# An antibody Fv against an anti-sigma factor antagonist

The starting design is an antibody Fv that sits across helices and adjoining loops of an anti-sigma factor antagonist from Bacillota.

Target: MNVTERTVGDIAIVAIEGRLDANTSGVLEGTFVQLVEQGRTKFIFNLSKLDYVSSAGLRILLVAAKKMKALKGSLALIEMTDNVREVFDMSGFSAIFSIYATEAEATQALSE

Starting design: VH: EVQLVQSGAEVKKPGESLKISCKGSGYTSTLFFIGWVRQMPGKGLEWMGDILLANSRAYYSEKFKVQVTISADKSISTAYLQWSSLKASDTAMYYCAREELKNTPYLLYWGQGTLVTVSS VL: DIVMTQTPLSLSVTPGQPASISCRSSQSLVNLWPGDDLHWYLQKPGQSPQLLIYEASNRFEGVPDRFSGSGSGTDFTLKISRVEAEDVGVYYCMQSLQEPYTFGQGTKVEIK

Modelled complex:
């Protein structure tokens, strides 16, 4: 699993590639924690190259959303594949997360 | 151990400006909020707003949003509460408190308070 | 704003006897995340407030076990099993479910 990051304004954009499961979630968690410790509180997670997400992977995303709520920040998920979106919908996670089709939509929603 | 030390008591006249401080020590991160709480004489506690030290973003109770400015200087671990023009109704004790970030914030460490008296 | 209502507003207790303070919120304090967003503070005469109970029922470190918190949703209770002279002061509940965070009016506890 690969995690890459870039910045647009005050928004951190984190791209997740491959599988997000119990064996691979540490990479995402490490990147997220580092950015948060730098004072970042606005995030977009790009899921366009995410092939698979397990229940353990969903839990890491939930922890990130909870952390952003505690810091009065924002977390948006973008560009989900159809099978990942189905997992989110069936799990009820769509009600928890701010989900957008594109980076432009998410950027506008998180801009202040 | 975490300590919050506030600036000393102030006696002011209506129309004057004021900036009071809350200096923290005993912590190694700036990933926490410093909140401000007002207690008017003989009254209860009112949350005014808070600030995340890491990015200096302030959040306000709507009641206080236009009355005060909350700011911070993370290089000296200090949060500030300031008025551009004091009113007699601003006479109160002002506490700062560190908000813990578990599930939702709660006020864990409190400063000693700063008494502000505004009278003509 | 969420209104927090405490009863009684004043309580005079014989040393060694129990005391009970009620806190009611104008809306449920249950959130999407585990834990009720209700906290209890004690302000002793001439002192800053201090945390007693967080998240409805958790005693803060160093708080004597004669203090207990209970309740959920809209109704919460702080109990002192045996009131001591050092317990004199004003007790406040506070909600942190949503901004602005709001306190109850306070309950003054005295020894008779």
């Amino acid at each position: 699993m690969n995690v890459t990051e870039r910045t647009v304004g005050d928004i951190a954009i984190v791209a997740i590639e491959g599988r997000l499961d119990a064996n691979t979630s540490g990479v995402l968690e490490g990147t997220f924690v580092q950015l948060v410790e730098q004072g970042r509180t606005k995030f977009i997670f790009n899921l366009s190259k995410l092939d698979y997400v397990s229940s353990a992977g969903l839990r890491i995303l939930l922890v990130a959303a909870k952390k952003m709520k505690a810091l009065k920040g924002s977390l948006a998920l973008i560009e989900m594949t159809d099978n990942v979106r189905e997992v989110f919908d069936m799990s009820g996670f769509s009600a928890i997360f701010s989900i957008y089709a594109t980076e432009a939509e998410a950027t506008q929603a998180l801009s202040e | 151990e975490v300590q919050l030390v506030q600036s000393g008591a102030e006696v002011k006249k209506p129309g004057e400006s004021l900036k009071i401080s809350c200096k923290g020590s005993g912590y190694t991160s700036t990933l926490f909020f410093i909140g401000w709480v007002r207690q008017m004489p003989g009254k209860g506690l009112e949350w005014m707003g808070d600030i995340l030290l890491a990015n200096s973003r302030a959040y306000y109770s709507e009641k206080f949003k236009v009355q005060v400015t909350i700011s911070a200087d993370k290089s000296i671990s200090t949060a500030y509460l300031q008025w551009s023009s004091l009113k007699a109704s601003d006479t109160a004790m002002y506490y700062c408190a560190r908000e813990e970030l578990k599930n939702t914030p709660y006020l864990l460490y409190w400063g000693q308070g700063t008494l502000v008296t505004v009278s003509s | 704003d969420i209104v927090m209502t405490q009863t009684p507003l004043s309580l005079s207790v014989t040393p060694g006897q129990p005391a009970s303070i009620s806190c009611r919120s104008s809306q449920s304090l249950v959130n999407l995340w585990p834990g009720d967003d209700l906290h209890w503070y004690l302000q002793k005469p001439g002192q800053s407030p201090q945390l007693l109970i967080y998240e409805a029922s958790n005693r803060f470190e160093g708080v004597p076990d004669r203090f207990s918190g209970s309740g959920s949703g809209t109704d919460f209770t702080l109990k002192i099993s045996r009131v001591e002279a050092e317990d004199v002061g004003v007790y406040y509940c506070m909600q942190s479910l949503q901004e602005p965070y709001t306190f109850g009016q306070g309950t003054k506890v005295e020894i008779k």

Numbering is sequential along each chain. The heavy chain covers target Val36, Glu37, Lys66 and Ala70 through Lys72, while the light chain meets target Leu62, Lys66, Lys69, Lys72 and Ile96. All structures and binding outcomes here are computed rather than measured. Each mutant is compared with the parent sequence, meaning the best design so far.

## CDR-H3 and CDR-H2

Problem: Indicate whether heavy-chain K102W raises, lowers or preserves predicted binding.

Solution: It lowers predicted binding sharply. Heavy-chain Lys102 only grazes target Lys66, and the mutant cannot be placed with confidence. So light a contact does not explain the loss, though the bulky indole may be hard to accommodate.

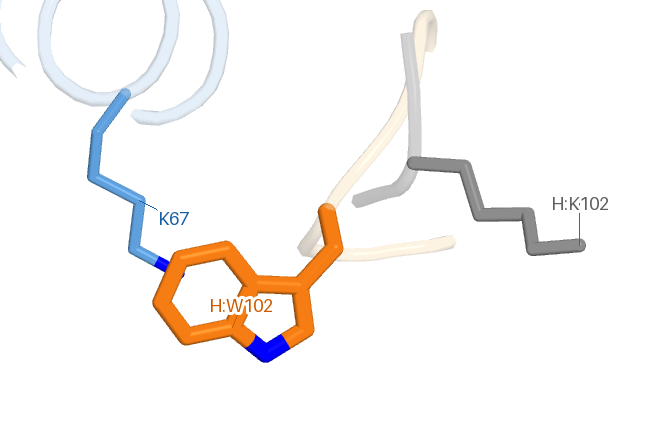
Heavy-chain K102W, laid onto the parent pose near target Lys67, with the old side chain gray, the new one orange and the target blue. Only one of the repeated predictions is pictured each time, with dashes for its possible hydrogen bonds; some don't hold up in repeat predictions, and the text doesn't count them.

Problem: True or false: with heavy-chain A54S, the Fv is predicted to bind less well than the parent sequence.

Solution: True, and by a wide margin. Heavy-chain Ala54 brushes Gly39 in a target loop, whereas the serine mutant has no reliable pose. The added hydroxyl may lose water there without finding a hydrogen-bond partner.

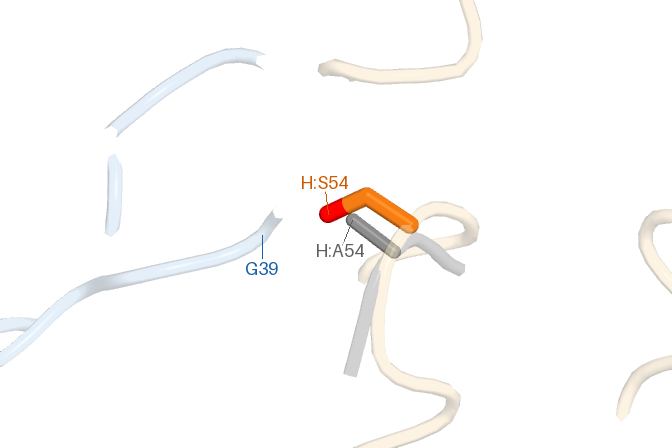
Heavy-chain A54S beside target Gly39.

Problem: What would you expect heavy-chain N103G to do to binding strength, if anything?

Solution: Probably weaken it, according to the prediction. Heavy-chain Asn103 hydrogen-bonds to target Lys66 and rests against it. Glycine has no side chain to do either and may loosen the loop; the mutant's placement is uncertain.

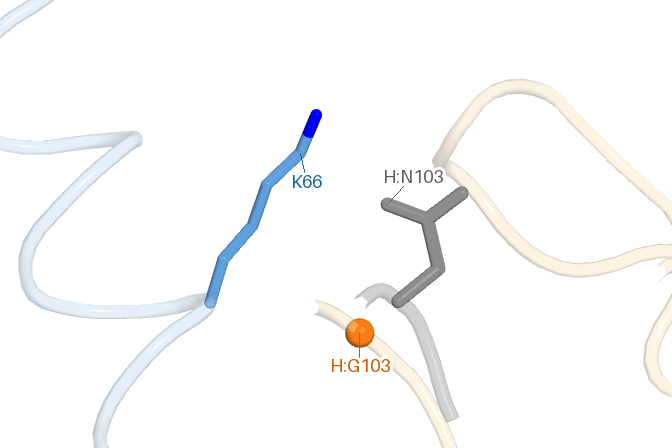
Heavy-chain N103G beside target Lys66.

## Around the target's lysines

Problem: Indicate whether light-chain E99L raises, lowers or preserves predicted binding.

Solution: It greatly lowers predicted binding. Light-chain Glu99, in CDR-L3, lies against target Lys72 and forms a salt bridge with it. Leucine yields no dependable pose, plausibly because it cannot pair with that charge.

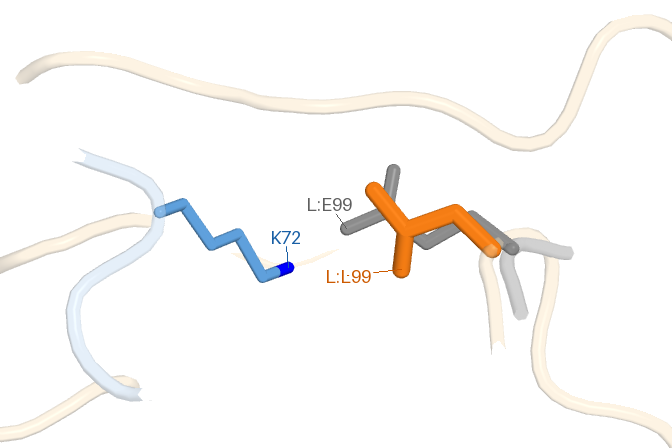
Light-chain E99L, laid onto the parent pose beside target Lys72.

Problem: True or false: light-chain W33Y leaves predicted binding weaker than that of the parent sequence.

Solution: False; it is predicted to bind about as well. Light-chain Trp33, in CDR-L1, contacts target Leu62, Lys66 and Lys69, while tyrosine keeps only Lys66. A smaller aromatic ring apparently suffices, but the parent sequence retains tryptophan.

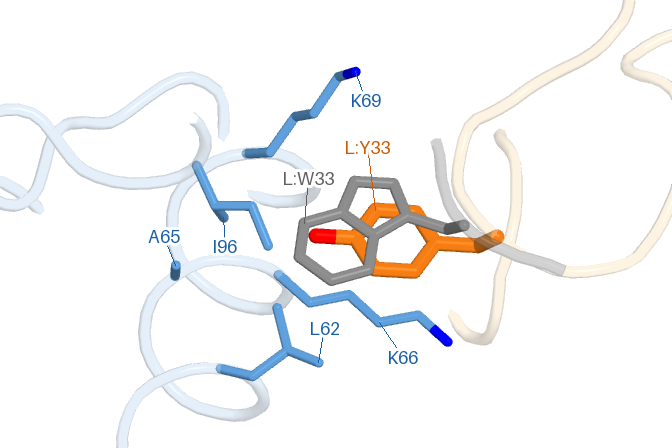
Light-chain W33Y with target Leu62, Ala65, Lys66, Lys69 and Ile96.

Problem: How would you expect heavy-chain N103Y to affect binding?

Solution: It is predicted to weaken it. The replacement removes the amide that hydrogen-bonds to target Lys66, and no convincing complex emerges. The ring may be too large for this spot against the helix.

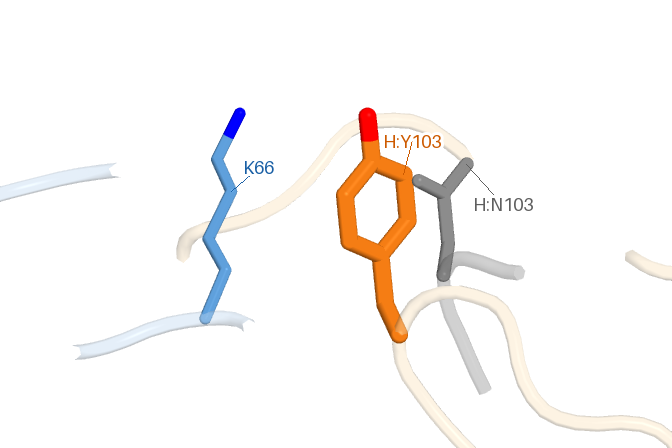
Heavy-chain N103Y beside target Lys66.

## CDR-H2 and CDR-H1

Problem: Indicate whether heavy-chain R57K raises, lowers or preserves predicted binding.

Solution: It roughly preserves predicted binding. Heavy-chain Arg57 sits near another positive charge, Lys42 on a target strand. Lysine keeps the charge and makes no lasting contact, so little seems gained or lost. Arginine stays.

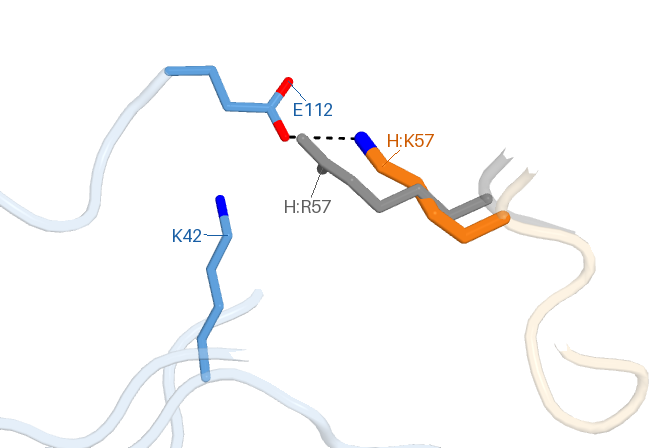
Heavy-chain R57K with target Lys42 and Glu112.

Problem: True or false: with heavy-chain L31Y, modelled binding falls below that of the parent sequence.

Solution: True, far below. Heavy-chain Leu31 nestles against Val36 and Glu37 on a target helix. The mutant has no trustworthy pose, suggesting that the longer, rigid tyrosine does not fit.

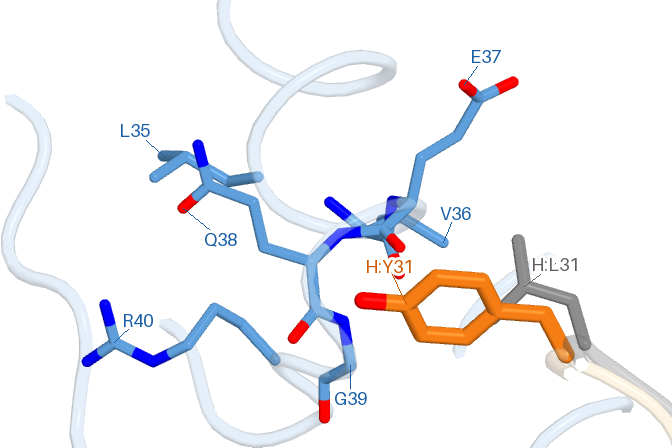
Heavy-chain L31Y, laid onto the parent pose beside target Leu35 through Arg40.

Problem: What effect on binding, if any, would you expect from heavy-chain L52F?

Solution: A large weakening is predicted. Heavy-chain Leu52 presses against target Leu71, but with phenylalanine the Fv's position is unclear. Both side chains are hydrophobic, so shape is the likelier difficulty.

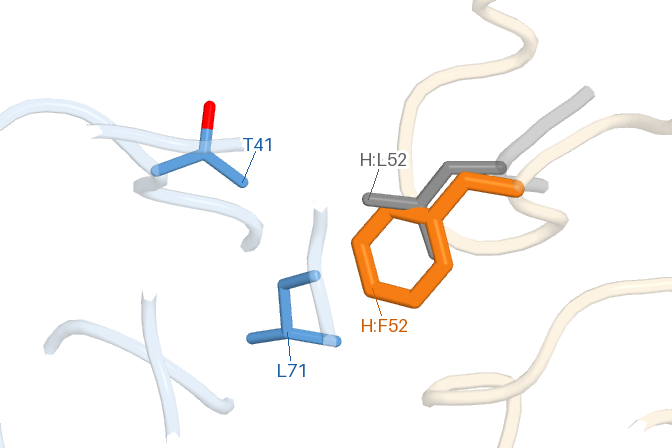
Heavy-chain L52F with target Thr41 and Leu71.

## CDR-L1 and CDR-H3 along the helices

Problem: Indicate whether light-chain P34D raises, lowers or preserves predicted binding.

Solution: It raises predicted binding, and this mutant becomes the parent sequence. Neither proline nor aspartate touches the target consistently, so contacts do not explain the gain. Negative charge may suit this lysine-rich face, or removing proline may let CDR-L1 adjust.

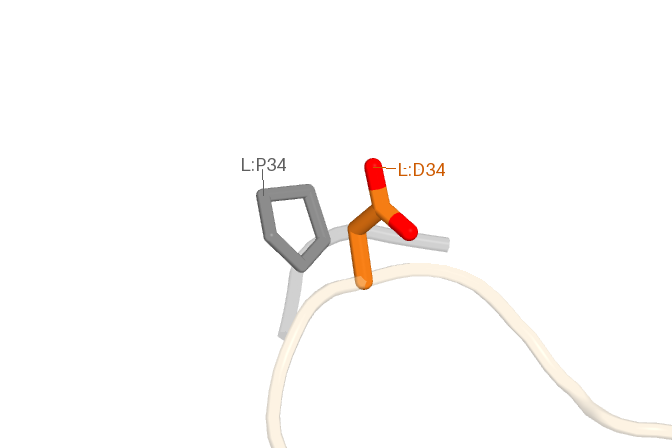
Light-chain P34D, with no target residue close enough to draw.

Problem: True or false: adding heavy-chain N103T makes predicted binding weaker than that of the parent sequence.

Solution: False; predicted binding improves, and the replacement is kept. Heavy-chain Asn103 hydrogen-bonds to target Lys66, whereas threonine settles against target Lys69 and Ala70. Light-chain Asp34 now forms a salt bridge with target Lys66, and heavy-chain Leu101 picks up a contact with target Leu71 that the parent sequence lacks. Compact, branched threonine may offer packing that glycine cannot, without tyrosine's bulk, although those mutants lack light-chain Asp34.

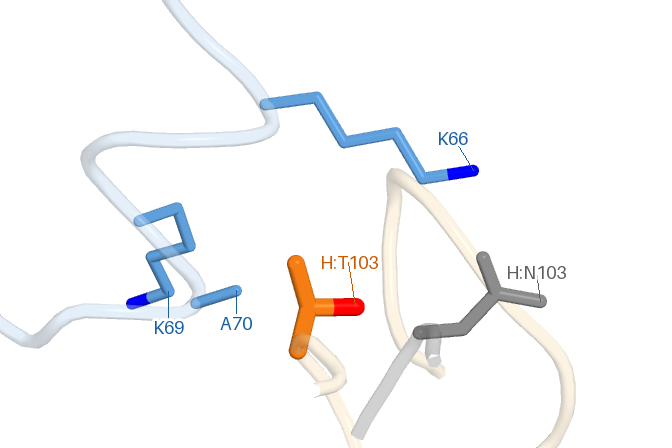
Heavy-chain N103T with target Lys66, Lys69 and Ala70, the parent laid onto the mutant's pose.

Problem: What would you expect light-chain L32M to do to binding?

Solution: It is predicted to strengthen it, and is carried forward. Light-chain Leu32 touches target Ile96 in the starting design but has no persistent contact in the parent sequence. Flexible methionine just reaches that hydrophobic residue, a contact too faint to explain the gain securely.

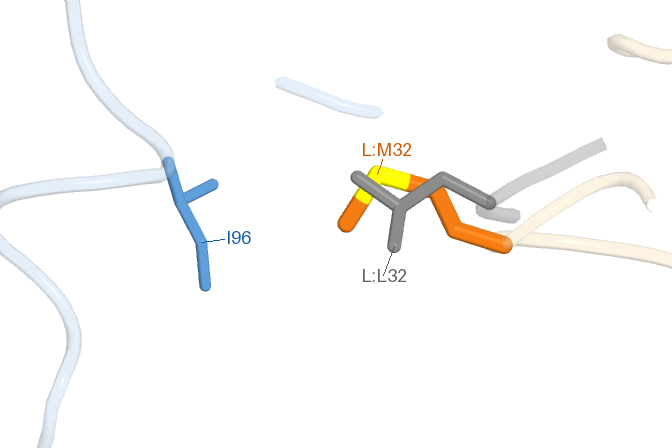
Light-chain L32M beside target Ile96.

## Around target Lys72

Problem: Indicate whether heavy-chain Y59P raises, lowers or preserves predicted binding.

Solution: It lowers predicted binding steeply. Heavy-chain Tyr59 lies along target Lys72 and hydrogen-bonds to its backbone. The mutant finds no credible pose, perhaps because proline lacks the aromatic ring and hydroxyl and can distort CDR-H2.

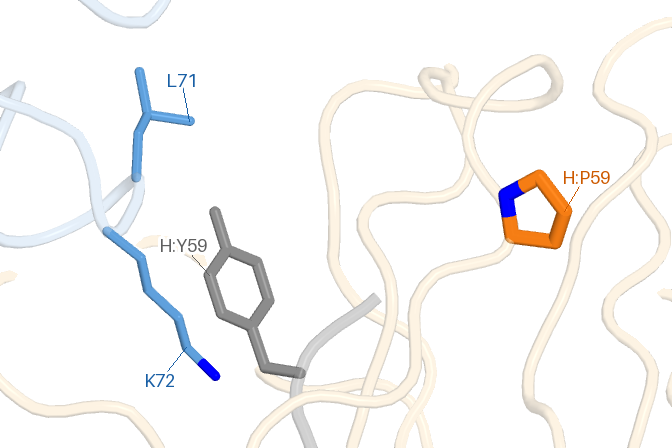
Heavy-chain Y59P, laid onto the parent pose beside target Leu71 and Lys72.

Problem: True or false: with light-chain E99D, the Fv is expected to bind less well than the parent sequence.

Solution: True, so glutamate stays. Aspartate retains the salt bridge to target Lys72 but loses the packing against it, and a new contact between heavy-chain Asn55 and target Gly39 does not compensate. Together with E99L, this suggests that both charge and length matter.

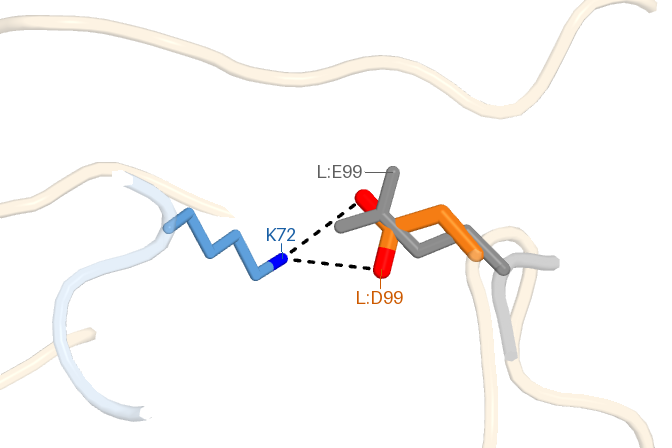
Light-chain E99D beside target Lys72.

## The whole interface

The best design combines light-chain P34D/L32M with heavy-chain N103T. Its predicted binding is far better than the starting design's, and its interface is modelled with moderate confidence.

Best design: VH: EVQLVQSGAEVKKPGESLKISCKGSGYTSTLFFIGWVRQMPGKGLEWMGDILLANSRAYYSEKFKVQVTISADKSISTAYLQWSSLKASDTAMYYCAREELKTTPYLLYWGQGTLVTVSS VL: DIVMTQTPLSLSVTPGQPASISCRSSQSLVNMWDGDDLHWYLQKPGQSPQLLIYEASNRFEGVPDRFSGSGSGTDFTLKISRVEAEDVGVYYCMQSLQEPYTFGQGTKVEIK

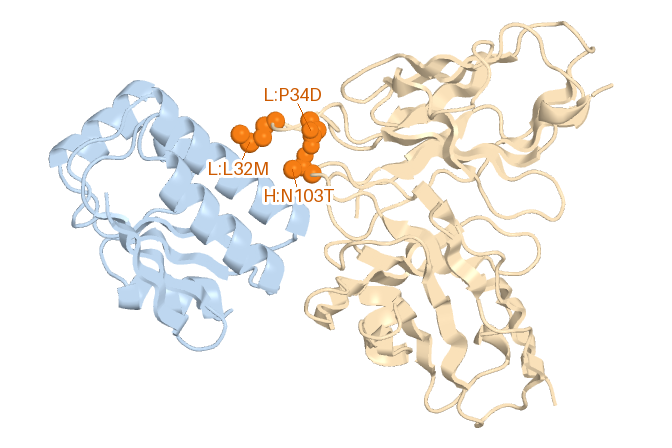
The whole complex, with the target pale blue, the Fv pale orange and side chains that differ from the start as orange spheres.

The predictions favor surrounding target Lys72 with acids and aromatic rings: heavy-chain Asp50 and light-chain Glu99 supply salt bridges, while heavy-chain Phe33 and Tyr59 supply packing. Neighboring target Leu71 takes hydrophobic cover from heavy-chain Phe33, Leu52 and Leu101. The roles of heavy-chain Phe33, Asp50 and Leu101 are inferred from contacts alone.

Along the helices, the predictions favor an aromatic ring at light-chain 33, aspartate at light-chain 34 facing target Lys66, methionine at light-chain 32 despite no firm contact, and compact threonine at heavy-chain 103. They disfavor large rings at heavy-chain 31, 52, 102 and 103, as well as heavy-chain Ser54, Pro59 and Gly103, and either a shorter acid or an uncharged leucine at light-chain 99.